# Tuning a minibinder against an archaeal IclR-type domain

The target is an archaeal protein containing an IclR-type helix-turn-helix domain, and the sequence used here may cover only that domain.

Target sequence: MSDTKIFRRMPRKLLEKVAALPDMLKEPFVALYCLESSLNRPVKAAEVAKHIGKARAYTHSLLLQLERLGLVKTSKKGKVKLFSINPERGKKE

Starting binder, 66 residues: SPNMSPAERAARARRIEKRLKKLTKRAMRYEKAADKEKDPKRKKELEDIVDEKEDIQEDLLDQLNQ

Here is the predicted structure of the unmutated complex.
């Protein structure tokens, strides 16, 4: 399975962070990771929502909570807000 | 704010979380209405309302960081 195969490749340190998340945040995080890996680009909240079968506004609130925890980052392309996994080694160089 | 007691911080967080929950439910109702709307002008109006609610979601979550 595509999602299962991508999940198996997730770095161990990131898997540990996911395991420590509240259950409601696990699903959108894993979905974002899989979608970003498959598409090789930042992802819209609507795309994550479609992937997990939830409403966009609900999913958007969960992705923002993940950003607050430092696990997800946001960017914009025009008016469109995009989400991506925040790298474990997110320090600038 | 670093000047709040733990109890004051928890109470503020509960108030913001309650507002976020109500806002999200309201946005979901507009989203459902937009999905059913066949008139392109009305559909866009409903979608714009969802976008506005999502901007407020961002503000509320930023307040939780304070």
């Amino acid at each position: 399975m595509s999602d299962t195969k991508i999940f198996r490749r997730m770095p161990r340190k990131l898997l540990e962070k996911v395991a420590a998340l509240p259950d409601m945040l696990k699903e959108p995080f894993v979905a974002l990771y899989c979608l970003e890996s498959s598409l090789n680009r930042p992802v819209k909240a609507a795309e994550v929502a479609k992937h997990i079968g939830k409403a966009r506004a609900y999913t958007h609130s969960l992705l923002l909570q993940l950003e607050r925890l430092g696990l997800v980052k946001t960017s914009k392309k025009g008016k469109v807000k995009l989400f991506s996994i925040n790298p474990e080694r997110g320090k600038k160089e | 704010s670093p000047n709040m007691s733990p109890a004051e911080r928890a109470a503020r967080a509960r108030r913001i979380e309650k507002r976020l929950k109500k806002l999200t439910k309201r946005a979901m109702r507009y989203e459902k209405a937009a999905d059913k709307e066949k008139d392109p002008k009305r559909k866009k109006e409903l979608e714009d309302i969802v976008d506005e609610k999502e901007d407020i979601q961002e503000d509320l979550l930023d307040q939780l960081n304070q």

The site is mostly helical, comprising target Arg56, Ala57, Tyr58, His60, Ser61, Leu64, Gln65, Glu67 and Arg68. A loop adds Ala55, and strands add Thr74 and Lys81. The binder meets this surface with two helices.

Each trial makes one substitution in the parent sequence, meaning the best binder so far. All structures and outcomes are computed predictions, untested by experiment.

## Along the binder's second helix

Trial 1. Binder Gln57 hydrogen-bonds to target His60 and the backbone of target Ala57. Does leucine in place of Gln57 reduce predicted affinity?

Prediction: Yes, affinity seems to decrease. No reliable binding arrangement emerges, probably because leucine's side chain cannot form those hydrogen bonds. Gln57 stays.

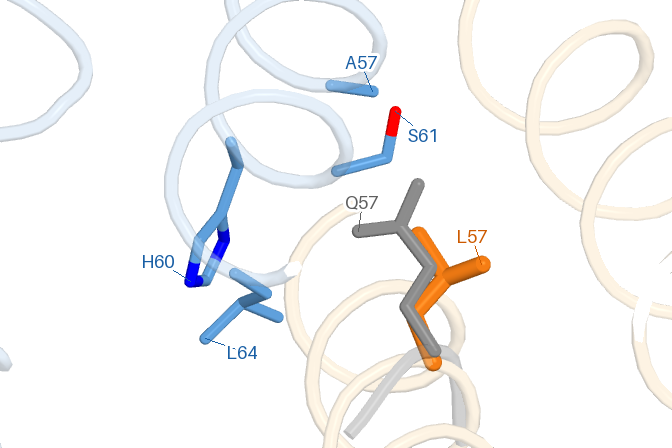
Leucine (orange) in place of Gln57 (gray), with target Ala57, His60, Ser61 and Leu64 in blue. Throughout, dashed lines are the polar contacts of just the one model drawn; the text goes by what most predictions agree on, which may be fewer bonds.

Trial 2. Binder Asn65 rests against target Arg68. If you try lysine in place of Asn65, what do you anticipate?

Prediction: Essentially no change. Lysine leans on the same arginine, apparently adding nothing, so Asn65 remains.

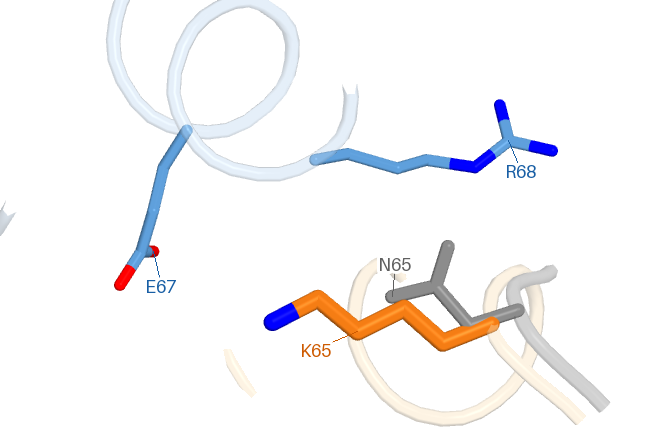
Lysine in place of Asn65, with target Glu67 and Arg68.

Trial 3. Binder Glu58 touches target His60, Leu64 and Lys81, forming a salt bridge with the last. Should arginine in place of Glu58 be considered a downgrade?

Prediction: No, an upgrade, and Arg58 joins the parent sequence. It contacts target Leu64, touches and hydrogen-bonds to Thr74, and pairs with Glu67. Binder Asp55 takes over the bridge to target Lys81, so the benefit may come from engaging both charges.

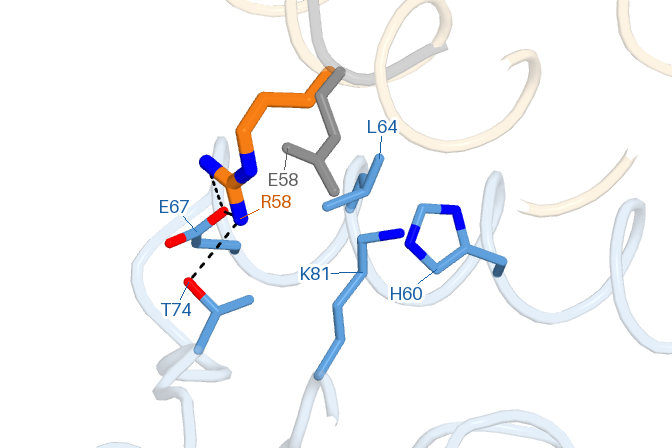
Arginine in place of Glu58, with target Leu64, Glu67, Thr74 and Lys81.

Trial 4. Binder Asn65 still lies against target Arg68. With Arg58 present, is a variant with lysine in place of Asn65 expected to bind worse?

Prediction: No, about equally. Lysine only grazes target Arg68, and binder Leu64 loses its contact there, at no evident cost. Asn65 stays.

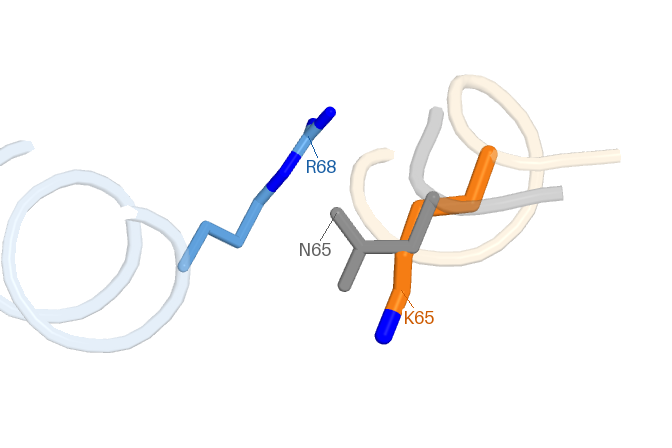
Lysine in place of Asn65, with target Arg68.

## Across from target Arg56, Leu64 and Arg68

Trial 5. Binder Glu54 forms a salt bridge with target Arg56 and sits against His60. Evaluate serine in place of Glu54: better, worse or equivalent?

Prediction: A far worse binder, with no dependable placement on the target. Short, neutral serine presumably cannot replace glutamate's reach and charge. Glu54 stays.

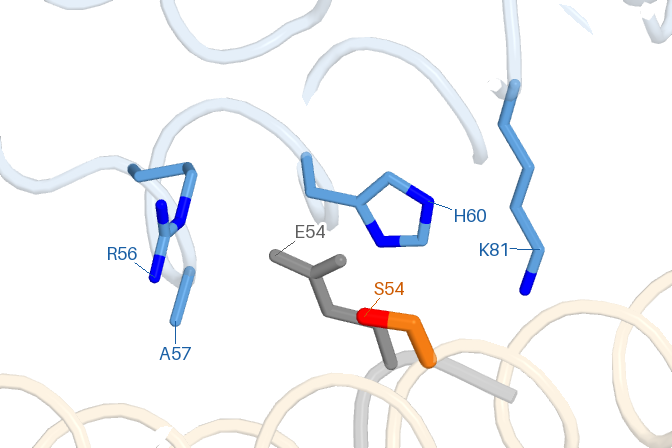
Serine in place of Glu54, with target Arg56, Ala57, His60 and Lys81.

Trial 6. Binder Leu61 presses against target Leu64. Briefly, what does isoleucine in place of Leu61 do to modelled binding?

Prediction: It improves it greatly, and Ile61 is carried forward. Isoleucine contacts both Leu64 and Arg68 of the target. Binder Leu64 gains a backbone hydrogen bond to that arginine, while binder Arg58 loses its packing against target Thr74. Branching nearer the backbone may fit this patch better.

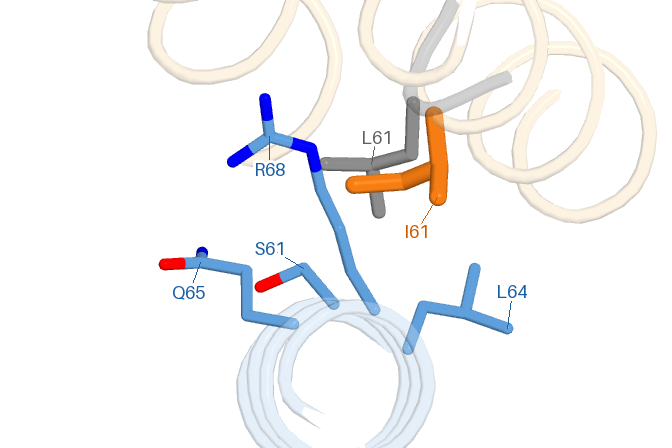
Isoleucine in place of Leu61, with target Ser61, Leu64, Gln65 and Arg68.

Trial 7. Binder Arg58 touches target Leu64, pairs with Glu67 and hydrogen-bonds to Thr74. Does tyrosine in place of Arg58 reduce predicted affinity?

Prediction: Yes, affinity seems to fall. Tyrosine lies against target Leu64 and Lys81 but makes neither polar link, suggesting that packing cannot replace the positive charge. Arg58 stays.

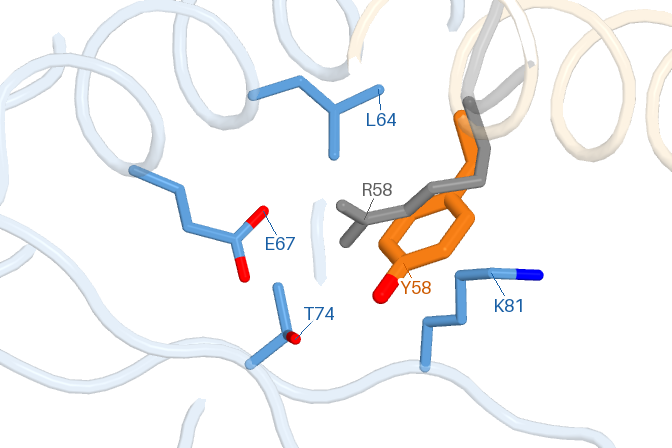
Tyrosine in place of Arg58, with target Leu64, Glu67, Thr74 and Lys81.

Trial 8. Binder Glu54 still pairs with target Arg56 and touches His60. What would you anticipate from lysine in place of Glu54?

Prediction: A decline, so Glu54 remains. Lysine keeps the histidine contact, but target Arg56 trades its bridges to binder positions 51 and 54 for binder Glu31 and Asp35. Charge repulsion may drive this rearrangement.

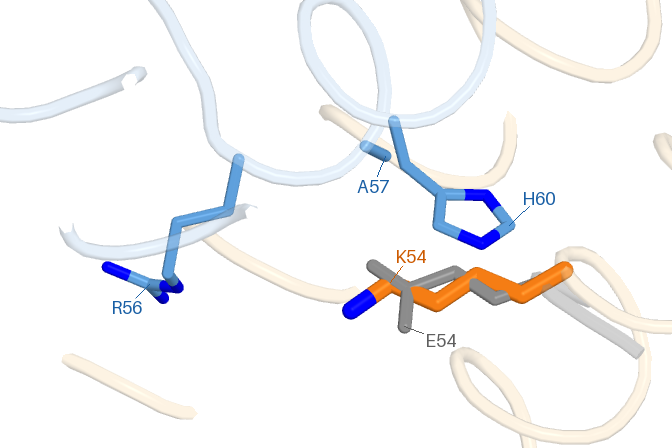
Lysine in place of Glu54, with target Arg56, Ala57 and His60.

Trial 9. Binder Asn65 now both touches and hydrogen-bonds to target Arg68. Should alanine in place of Asn65 count as a downgrade from the parent sequence?

Prediction: Yes, a downgrade, and it is dropped. Alanine hardly reaches target Arg68, which also loses its packing with binder Leu64, although binder Ile61 gains target Gln65. A methyl group is probably too small to support the arginine.

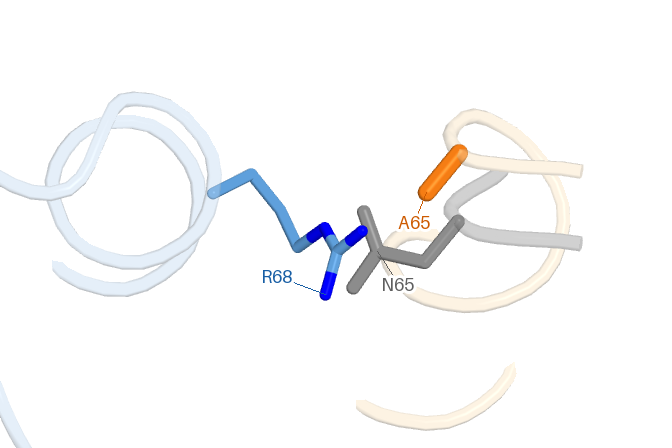
Alanine in place of Asn65, with target Arg68.

## From target Ala57 to Arg68

Trial 10. Ala27, on the binder's first helix, just brushes target Ala57. Is a variant with histidine in place of Ala27 expected to bind worse?

Prediction: Yes, far worse, and no convincing complex forms. The ring probably needs more room than this gap offers. Ala27 stays.

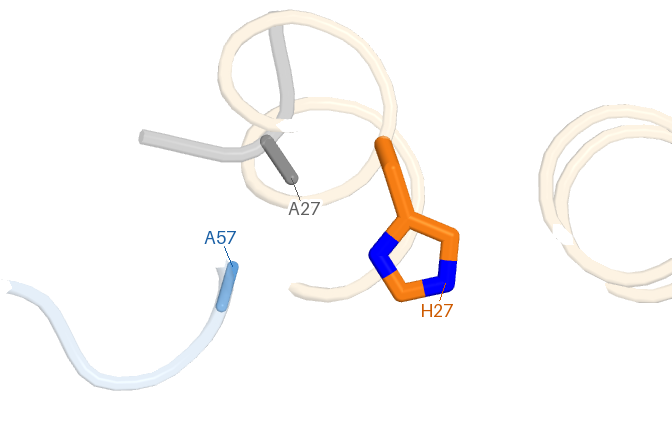
Histidine in place of Ala27, with target Ala57.

Trial 11. Binder Glu54 retains its bridge to target Arg56 and its contact with His60. With Ile61 present, evaluate serine in place of Glu54: better, worse or equivalent?

Prediction: A worse binder, so Glu54 is kept. Serine scarcely meets target His60, and binder Gln57 loses contact with target Ser61. Both replacements tried here point to a need for negative charge beside target Arg56.

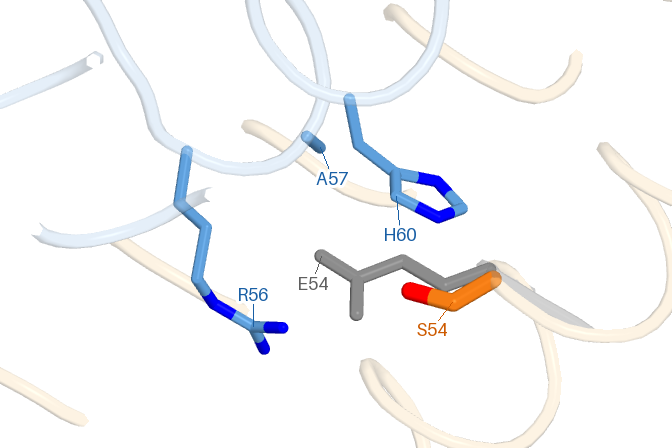
Serine in place of Glu54, with target Arg56, Ala57 and His60.

Trial 12. Binder Arg58 engages target Leu64, Glu67 and Thr74. Briefly, how does lysine in place of Arg58 affect modelled binding?

Prediction: No real effect, and Arg58 stays. Lysine keeps the contact with target Leu64 and the bridge to Glu67 without bonding to Thr74, suggesting that the charge matters more than the hydrogen bond.

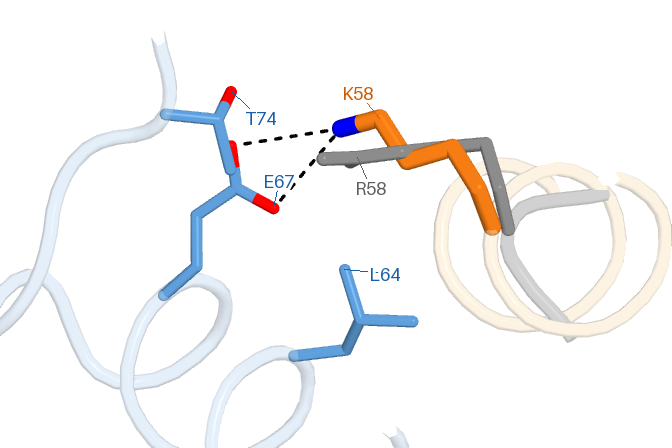
Lysine in place of Arg58, with target Leu64, Glu67 and Thr74.

Trial 13. The binder's own Leu64 meets target Arg68 through packing and a backbone hydrogen bond. Does isoleucine in place of Leu64 reduce predicted affinity?

Prediction: Yes, affinity seems to drop sharply. Isoleucine makes no lasting target contact, and binder Asn65 loses its hydrogen bond to target Arg68. The branching that suits binder position 61 may fit poorly at this helix end. Leucine stays.

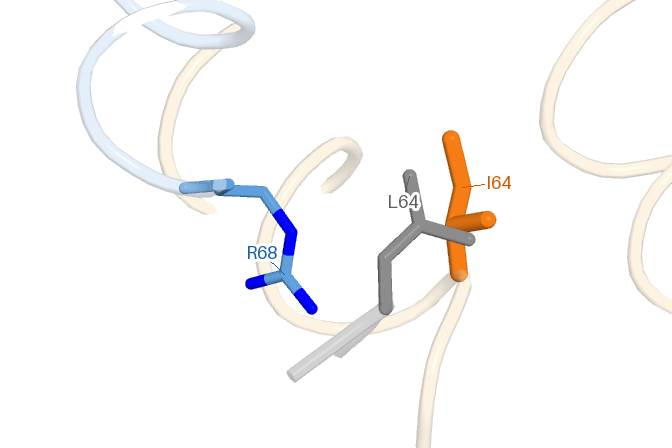
Isoleucine in place of binder Leu64, with target Arg68.

Trial 14. Binder Asn65 touches and hydrogen-bonds to target Arg68. With both Arg58 and Ile61 in the parent sequence, what would you anticipate from lysine in place of Asn65?

Prediction: An improvement, and Lys65 is adopted. It rests on target Arg68 and forms a salt bridge with Glu67. Binder Glu17 pairs with target Arg68 and binder Ile61 gains target Gln65, though binder Leu64 loses its backbone hydrogen bond. Only Ile61 distinguishes this variant from that of trial 4, so isoleucine may position the binder to allow the new bridges.

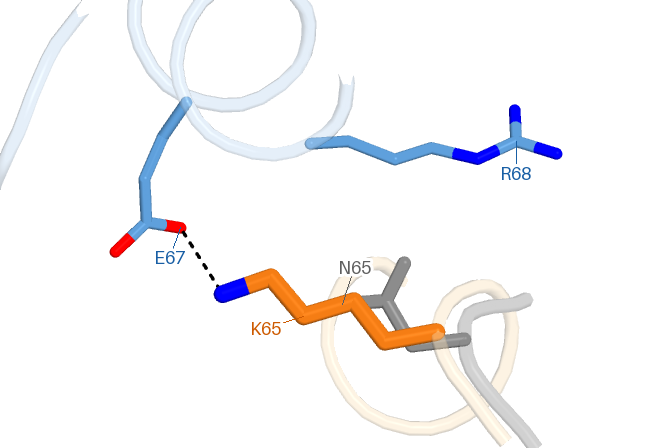
Lysine in place of Asn65, with target Glu67 and Arg68.

## Around target Arg56 and Ala57

Trial 15. Binder Gln57 hydrogen-bonds to target His60 and the Ala57 backbone, and also touches Ser61. Is leucine in place of Gln57 a downgrade from this parent sequence?

Prediction: Yes, a large one, with no reliable placement of the binder. Gains elsewhere apparently cannot make up for glutamine's hydrogen bonds. Gln57 stays.

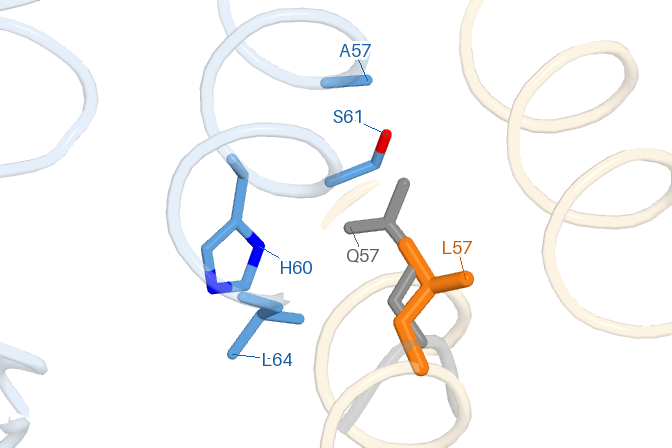
Leucine in place of Gln57, with target Ala57, His60, Ser61 and Leu64.

Trial 16. Binder Val50 only skims target Arg56 and Ala57. Is a variant with glutamine in place of Val50 expected to bind worse?

Prediction: No, about equally. Glutamine touches the same pair just as lightly, suggesting a peripheral position. Val50 remains.

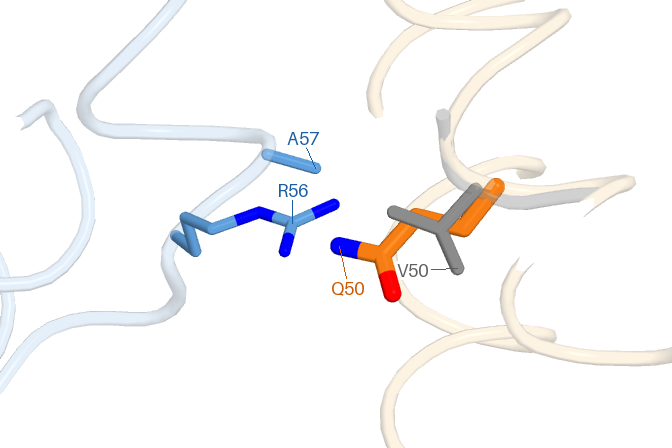
Glutamine in place of Val50, with target Arg56 and Ala57.

Trial 17. Binder Glu31 lies against target Ala55 and Arg56 and hydrogen-bonds to the backbone of Arg56 and Ala57. Evaluate leucine in place of Glu31: better, worse or equivalent?

Prediction: A far worse binder, with no trustworthy complex. Glutamate probably caps exposed backbone NH groups at the start of the target helix, which leucine cannot do. Glu31 stays.

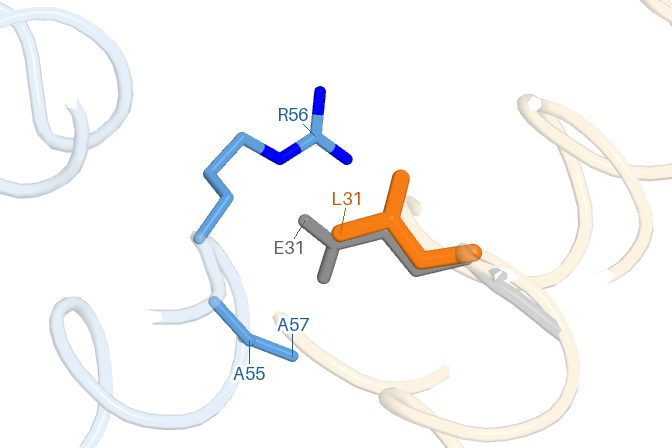
Leucine in place of Glu31, overlaid on the parent sequence's pose, with target Ala55, Arg56 and Ala57.

## The whole interface

The best design carries arginine in place of Glu58, isoleucine in place of Leu61 and lysine in place of Asn65. It is predicted to bind far better than the starting binder, and its interface is modelled with confidence.

Final sequence: SPNMSPAERAARARRIEKRLKKLTKRAMRYEKAADKEKDPKRKKELEDIVDEKEDIQRDLIDQLKQ

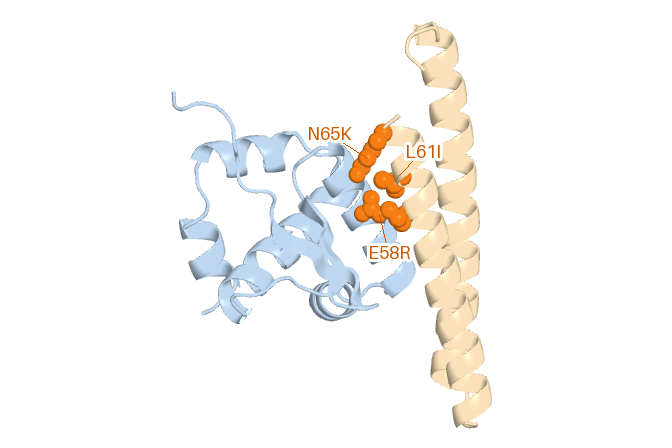
The final complex, with the target pale blue, the binder pale orange and the substituted side chains as orange spheres.

At one end of the site, the predictions favor polar partners: binder Glu31 and Gln57 hydrogen-bonding to the target backbone, and acidic Asp51 and Glu54 facing target Arg56. Nearby, binder Thr24 and Met28 cover target Tyr58, although neither was varied.

At the other end, they favor positive side chains toward target Glu67: arginine or lysine at binder position 58, and lysine at 65 once Ile61 is present. Hydrophobic shape also appears to matter, with isoleucine preferred at binder position 61 and leucine at 64.

In the binder, the predictions argue against leucine at 31 or 57, serine or lysine at 54, tyrosine at 58, isoleucine at 64, alanine at 65, and a bulky residue such as histidine at 27.